# Editing a minibinder against a globin-like protein

The target is a globin-like protein from Gigantopelta aegis.

Target sequence: MADVKKIWNDVIAKDLQGHGVKILVKFLTVCPDQQPLFKKFASVPVGSLAENSDVAKLAVTVMTKLGEFINSSNLANDTKALAAGHKTMNITLTNFQKIFPIIAHYASANAGGDKASWMTALNAIGSAIDANQK

Starting binder sequence: SLSPGERQRRIEARKVDVLARLDKAEKIMVKNLKEEKKREGLSEEEFEYALYFIRLVKQSLKNLVKLAKDEDELDLAEDLLKVYEKEGQ

Co-folded model of the target and the binder:
């Protein structure tokens, strides 16, 4: 099993915005049903998403949180605030199931580690979020 | 271990399988949406909106499969197909 925490910190964390924008644009390209959930760029053409400032802001926010979860020693506690839900956080369990393969594929291809190791870490995050949403 | 020809034939066989599964899942989702329209009383606008996205995602995944050049790209398409199939159940 690859050490995804080390790979994240050594490679991905060095450019959260660049990696995050690529992941988010890929996600919205291959899962177009997800774009309407993001009010600030719901109507932005897919070809313009990479240059959109709201996309970049969300990408940094998402990747920052993801890094906190990947590095977490107490995932149940660290996911508690996210799972409690705020108006600005509209990601459901279904959304996690769709974006996680995209993150895992991207990270494996661009940073290292096998996709299964990335999926294991991401699924642990998703399960912790789901458990806190009861 | 596999020759280039054998690897390419495996990729093409996987594409055929993934495309067939995608078509089946879309048909199941459309059937279930029609049943939901009757049961929940969806308006024509709500029905058409949902149907549009079922078919848009199918087309997006179909393009992803067709353009896949290696098994890593096909693995992503198949992982997303599994999510799409689960939504159709």
């Amino acid at each position: 099993m690859a050490d995804v925490k080390k790979i994240w910190n050594d490679v991905i964390a060095k450019d959260l915005q660049g990696h995050g924008v690529k992941i988010l644009v890929k996600f919205l390209t291959v899962c177009p049903d997800q774009q309407p959930l993001f009010k600030k760029f719901a109507s932005v053409p897919v070809g313009s998403l990479a240059e959109n400032s709201d996309v970049a802001k969300l990408a940094v926010t998402v990747m920052t949180k993801l890094g906190e979860f990947i590095n977490s020693s107490n995932l149940a506690n660290d996911t508690k605030a996210l799972a409690a839900g705020h108006k600005t956080m509209n990601i459901t369990l279904t959304n996690f199931q769709k974006i996680f393969p995209i993150i895992a594929h991207y990270a494996s291809a661009n940073a290292g580690g096998d996709k299964a190791s990335w999926m294991t870490a991401l699924n642990a995050i998703g399960s912790a979020i789901d458990a806190n949403q009861k | 271990s596999l020759s280039p020809g054998e690897r390419q034939r495996r990729i093409e066989a996987r594409k055929v399988d993934v495309l067939a599964r995608l078509d089946k899942a879309e048909k199941i989702m459309v059937k279930n949406l029609k049943e939901e329209k009757k049961r929940e009383g969806l308006s024509e606008e709500e029905f058409e909106y949902a149907l549009y996205f079922i078919r848009l995602v199918k087309q997006s995944l179909k393009n992803l499969v067709k353009l896949a050049k290696d098994e890593d790209e096909l693995d992503l398409a198949e992982d997303l197909l599994k999510v799409y199939e689960k939504e159709g159940q």

All structures here are computed rather than measured, as is every verdict on whether an edit strengthens, weakens or preserves binding.

## Contacts along binder helices 2 and 3

Step 1 is p.Phe53Tyr, and this variant is predicted to be a weaker binder than the baseline, for now the starting design. Phe53, in binder helix 2, rests against target Pro32, Asp33 and Pro36. Tyrosine, with its added hydroxyl, leaves that patch and hydrogen-bonds to target Lys98. Binder Leu56 trades target Pro32 for Asp33, and binder Leu80 loses target Val30 and Ile102. The new bond apparently fails to repay the lost packing.

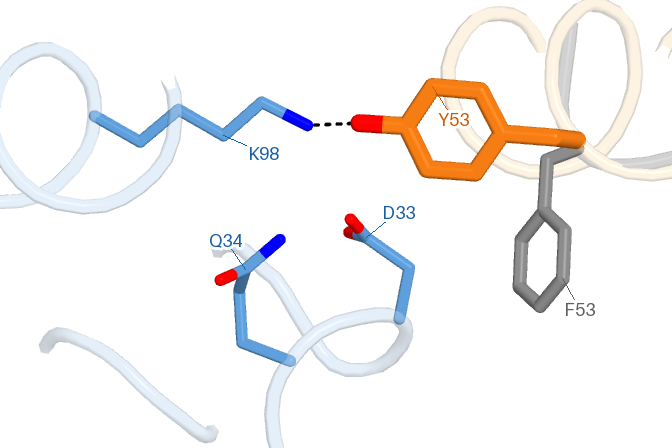
The p.Phe53Tyr edit near target Asp33, Gln34 and Lys98, with the old binder laid onto the new pose, the old side chain gray, the new one orange and target residues blue. In every panel, a dashed line is a polar contact in that particular model; the discussion ignores those that don't recur across predictions.

In step 2, given p.Asp79Ser, predicted binding drops sharply. Asp79, in binder helix 3, lies against target Pro101. The serine variant cannot be placed reliably on the target, so its contacts are unknown. Aspartate's particular shape or charge may matter here.

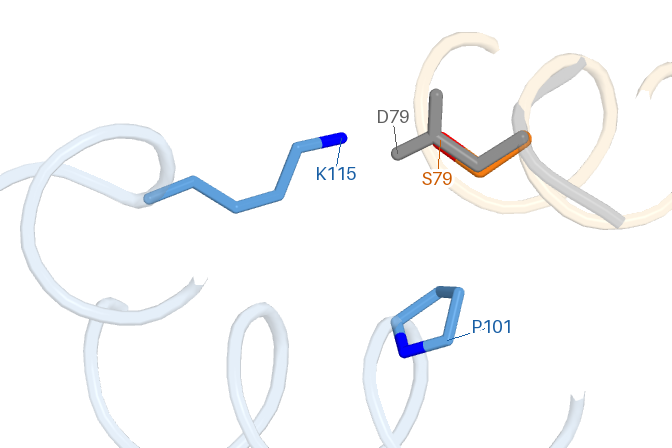
The p.Asp79Ser variant laid onto the earlier pose, with target Pro101 and Lys115.

Step 3, p.Glu87Gln, is computed to fall below the baseline. Glu87, in binder helix 3, touches target Thr94 and forms a salt bridge with Lys98, although it also sits near the like-charged Asp33. Glutamine keeps the size but removes the charge, and its binding arrangement is uncertain. The salt bridge is probably worth more than the repulsion costs.

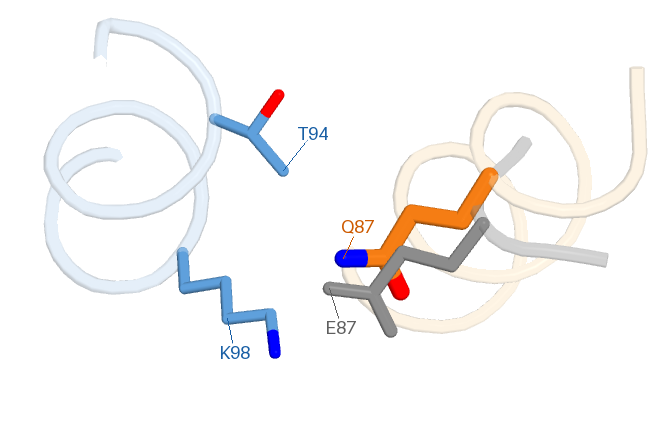
The p.Glu87Gln edit with target Thr94 and Lys98.

In step 4, p.Leu64Asp leaves the binder's predicted hold much looser. Leu64, in binder helix 2, makes a hydrophobic contact with target Val30. No dependable complex emerges with aspartate, plausibly because a short, charged side chain gives up water without finding a polar partner in valine.

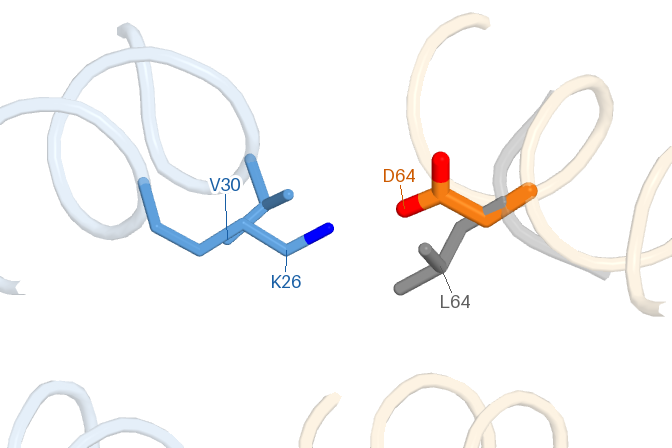
The p.Leu64Asp variant laid onto the earlier pose, with target Lys26 and Val30.

After p.Glu87Arg, step 5, the binder is expected to bind far more loosely. Arginine could in principle pair with target Asp33, but it replaces the salt-bridge partner of target Lys98 with a like charge. The model finds no convincing placement, which again suggests that Lys98 is the charge to complement.

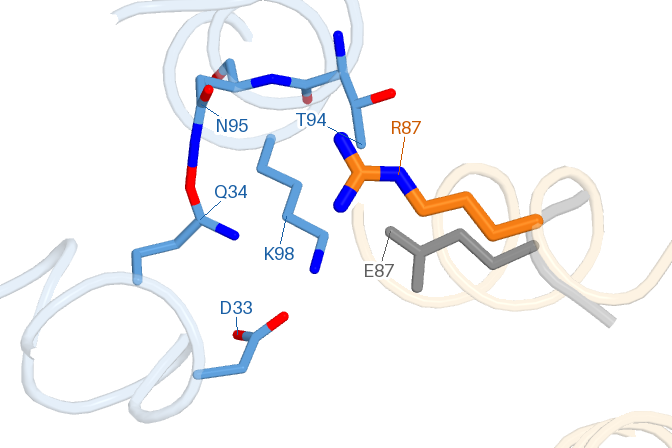
The p.Glu87Arg variant laid onto the earlier pose, with target Asp33, Thr94 and Lys98.

Step 6 is p.Ser60Thr, a variant predicted to be a much weaker binder than the baseline. Ser60, in binder helix 2, sits against target Pro32. Threonine adds only a methyl group, yet the docking becomes unreliable, so there may be no room for a branched side chain. With every edit so far set aside, the starting design remains the baseline.

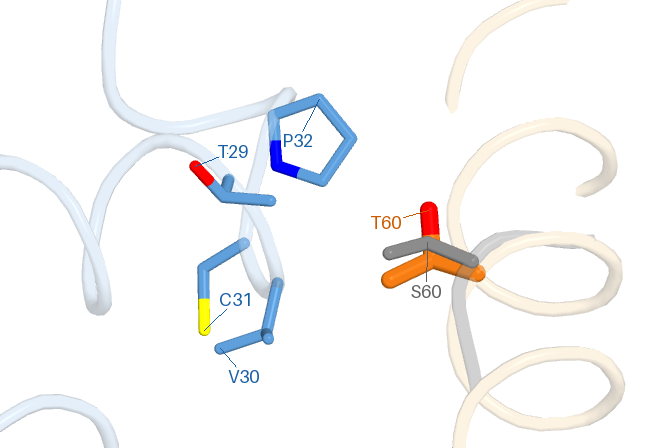
The p.Ser60Thr variant laid onto the earlier pose, with target Thr29, Val30, Cys31 and Pro32.

## Binder helix 1

In step 7, given p.Ile11Leu, predicted binding rises. Neither residue at this helix 1 position keeps up any contact with the target, so contacts do not explain the gain. Leucine generally suits a helix better than isoleucine and may steady the binder's fold. The edit is carried into the baseline.

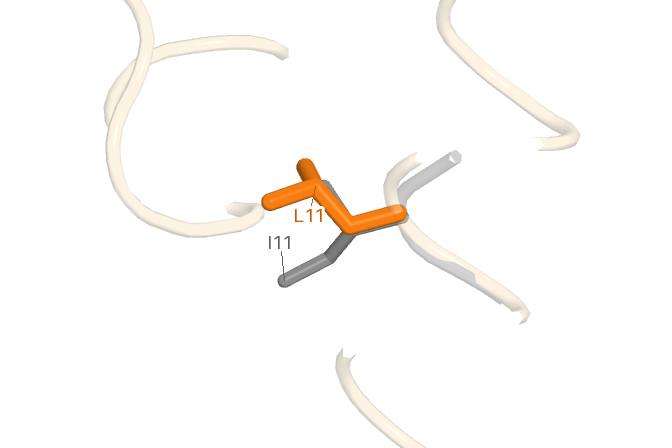
The p.Ile11Leu edit, with no target residue close enough to draw.

## Around target Val30, Pro32 and Pro101

Step 8 applies p.Phe53Tyr to the new baseline, and the computation places it far lower. The ring keeps target Asp33 but leaves Pro32 and Pro36, again hydrogen-bonding to Lys98. Binder Leu56 gains target Asp33, but binder Val57 loses target Pro32. Binder Ser60 loses both its contact with target Val30 and its hydrogen bond to the backbone of Thr29. As in step 1, the cost seems to lie in the rearranged interface.

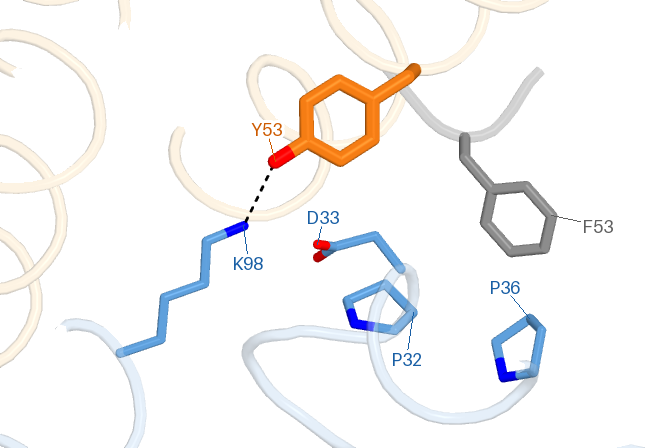
The p.Phe53Tyr edit with target Pro32, Asp33, Pro36 and Lys98.

In step 9, p.Asp79Gln leaves the modelled hold on the target much looser. Glutamine is longer than the aspartate that touches target Pro101, and it gives no trustworthy complex. Both a smaller and a larger neutral residue fare badly, so the negative charge may matter, although no salt bridge is seen to explain why.

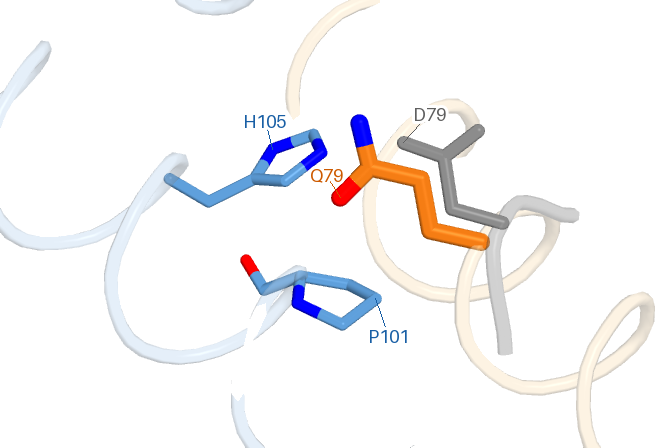
The p.Asp79Gln variant laid onto the earlier pose, with target Pro101 and His105.

After p.Ser60Asp, step 10, the binder is expected to bind much more loosely. In this baseline, Ser60 nestles against target Val30 and Pro32 and hydrogen-bonds to the backbone of Thr29 and Val30. Aspartate, which cannot donate such bonds, keeps only Pro32 and brings negative charge near target Asp33. Binder Leu56 picks up Asp33, but binder Phe53 loses its whole patch. A poor fit at position 60 seems to unsettle the rest of the helix.

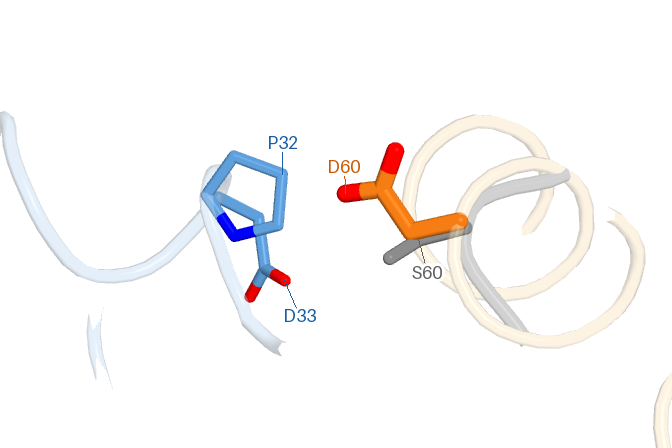
The p.Ser60Asp edit with target Pro32 and Asp33, the old binder laid onto the new pose.

Step 11 is p.Leu64Phe, and this variant is predicted to bind far more weakly than the baseline. Where leucine touches target Val30, the larger ring lies against target Lys26 instead, and binder Ser60 also loses Val30. Taken with step 4, this suggests that the position needs the right size and shape as well as a hydrophobic side chain.

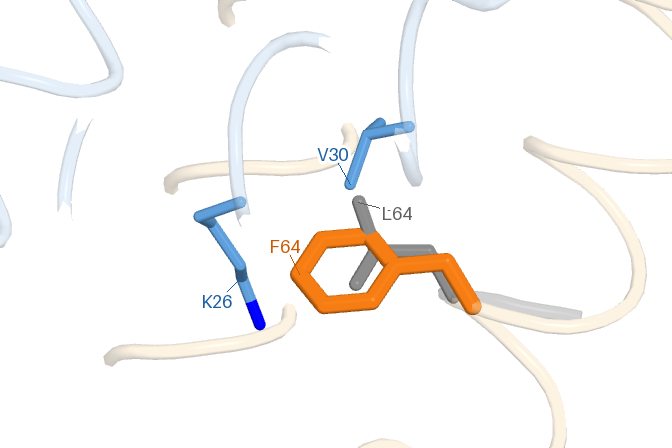
The p.Leu64Phe edit with target Lys26 and Val30.

In step 12, given p.Ser60Thr on the current baseline, predicted binding again drops steeply. Threonine keeps a hydroxyl that could reach the backbone of target Thr29 and Val30, as serine's does, but the complex is too uncertain to read. Crowding remains a reasonable inference. None of the edits since p.Ile11Leu is kept.

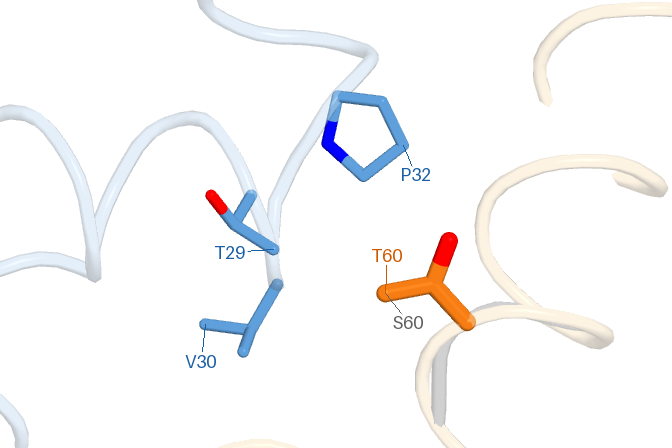
The p.Ser60Thr variant laid onto the earlier pose, with target Thr29, Val30 and Pro32.

Step 13, p.Leu56Lys, is computed to rank above the baseline. Old and new side chains in binder helix 2 both touch target Pro32, so the contacts offer no explanation. Lysine can pack with its hydrocarbon stem while leaving its charge in water. That charge might also suit nearby target Asp33, although no salt bridge appears. The edit joins p.Ile11Leu in the baseline.

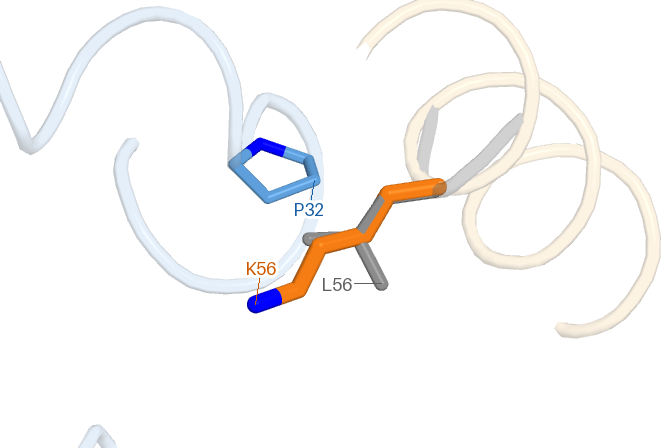
The p.Leu56Lys edit with target Pro32.

## Binder helix 3 and target Lys98

In step 14, p.Glu87Gly leaves the predicted hold far looser. Glycine relieves the repulsion with target Asp33 but gives up the salt bridge to Lys98 and makes no lasting contact. Binder Ser60 loses its hydrogen bonds to the target backbone, and binder Tyr84 loses target Cys31. Glycine may also weaken the helix, but the missing negative charge is what all the edits at this position share. Glu87 stays.

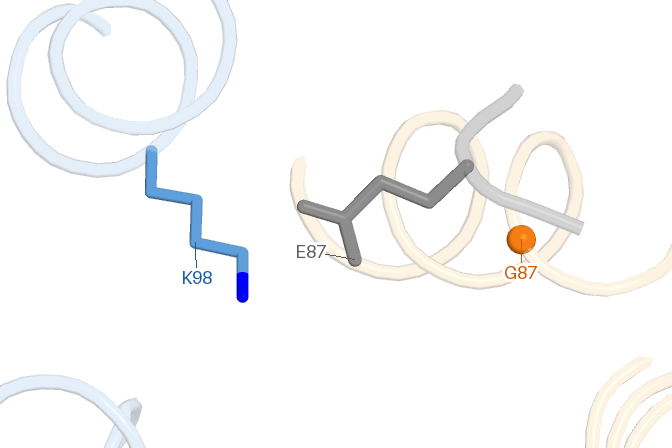
The p.Glu87Gly edit with target Lys98.

After p.Leu80Ile, step 15, the binder is expected to bind more tightly. Leu80, in binder helix 3, touches target Val30, Lys98, Pro101 and Ile102. Isoleucine lets go of Lys98 and keeps the hydrophobic partners. With no new contact to credit, its branching nearer the backbone may simply fit this nonpolar patch better. The edit is carried forward.

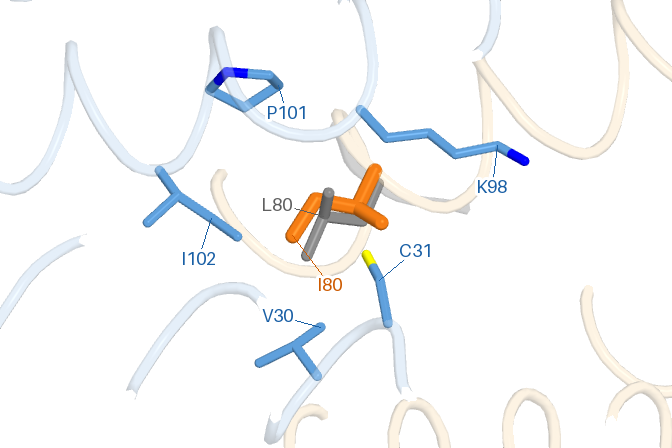
The p.Leu80Ile edit with target Val30, Cys31, Lys98, Pro101 and Ile102.

## Binder helix 1 and the patch at target Pro32

Step 16 is p.Glu40Lys, a variant predicted to bind about as well as the baseline. Neither side chain at this binder helix 1 position engages the target consistently, which probably explains why reversing the charge matters so little. The edit is not kept.

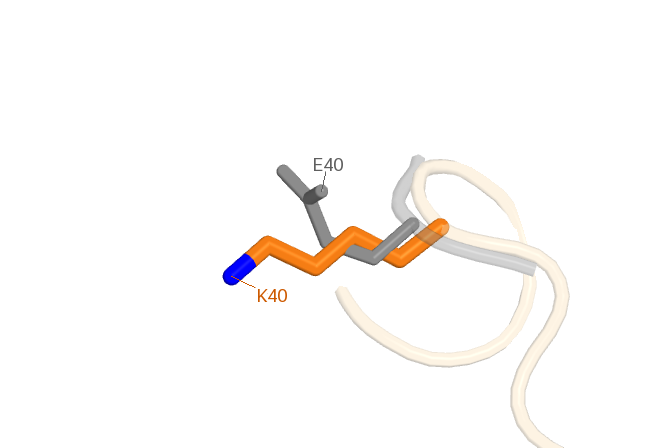
The p.Glu40Lys edit, with no target residue close enough to draw.

In step 17, given p.Phe53Tyr on the current baseline, predicted binding stays about level. This time tyrosine remains on target Pro32, Asp33 and Pro36, as phenylalanine does, with no bond to Lys98. The edits at binder positions 56 and 80 may help hold that arrangement, though neither is tested alone with tyrosine. The hydroxyl seems tolerable when the ring stays put, but it brings no gain, and Phe53 is retained.

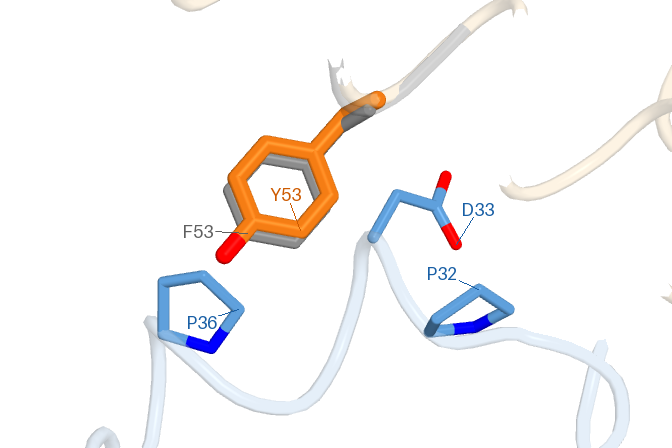
The p.Phe53Tyr edit with target Pro32, Asp33 and Pro36.

## The whole interface

The best design carries p.Ile11Leu, p.Leu56Lys and p.Leu80Ile. It is predicted to bind far better than the starting design, and its interface is modelled with confidence.

Final binder sequence: SLSPGERQRRLEARKVDVLARLDKAEKIMVKNLKEEKKREGLSEEEFEYALYFIRKVKQSLKNLVKLAKDEDELDLAEDILKVYEKEGQ

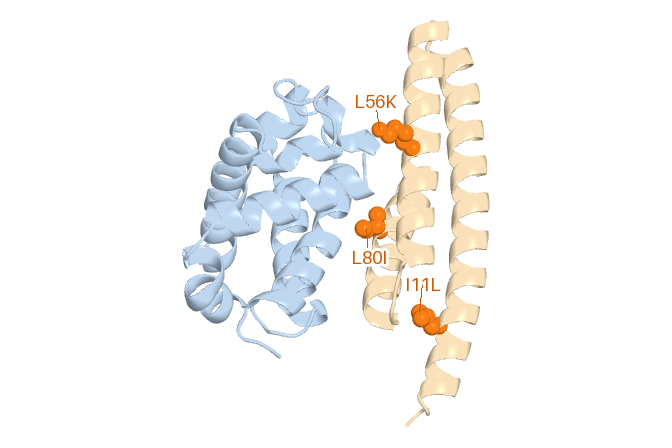
The final complex, with the target pale blue, the binder pale orange and the side chains that differ from the start as orange spheres.

On binder helix 2, the predictions favor an aromatic ring at position 53 over target Pro32, Asp33 and Pro36, with Lys56 and Val57 also meeting Pro32. Position 60 calls for serine, small enough to tuck against target Val30 and Pro32 while hydrogen-bonding to the Thr29 backbone. Position 64 suits a medium aliphatic side chain, leucine, against target Val30.

On binder helix 3, they favor isoleucine at position 80 against target Val30, Pro101 and Ile102, aspartate at 79 beside Pro101, and glutamate at 87, which pairs with Lys98 and hydrogen-bonds to Thr94. Other binder residues contribute contacts but go untested: Leu76 meets target Pro101, Ile102 and His105, Val83 meets Thr94, Gln97 and Lys98, and Tyr84 touches Cys31 and Lys98 while hydrogen-bonding to Asp33. Away from the interface, leucine is preferred at binder position 11.

The predictions argue against enlarging binder Ser60, placing an acid or a bulky ring at 64, removing the negative charge at 79 or 87, and gaining a hydrogen bond at the expense of the packing around target Val30 and Pro32.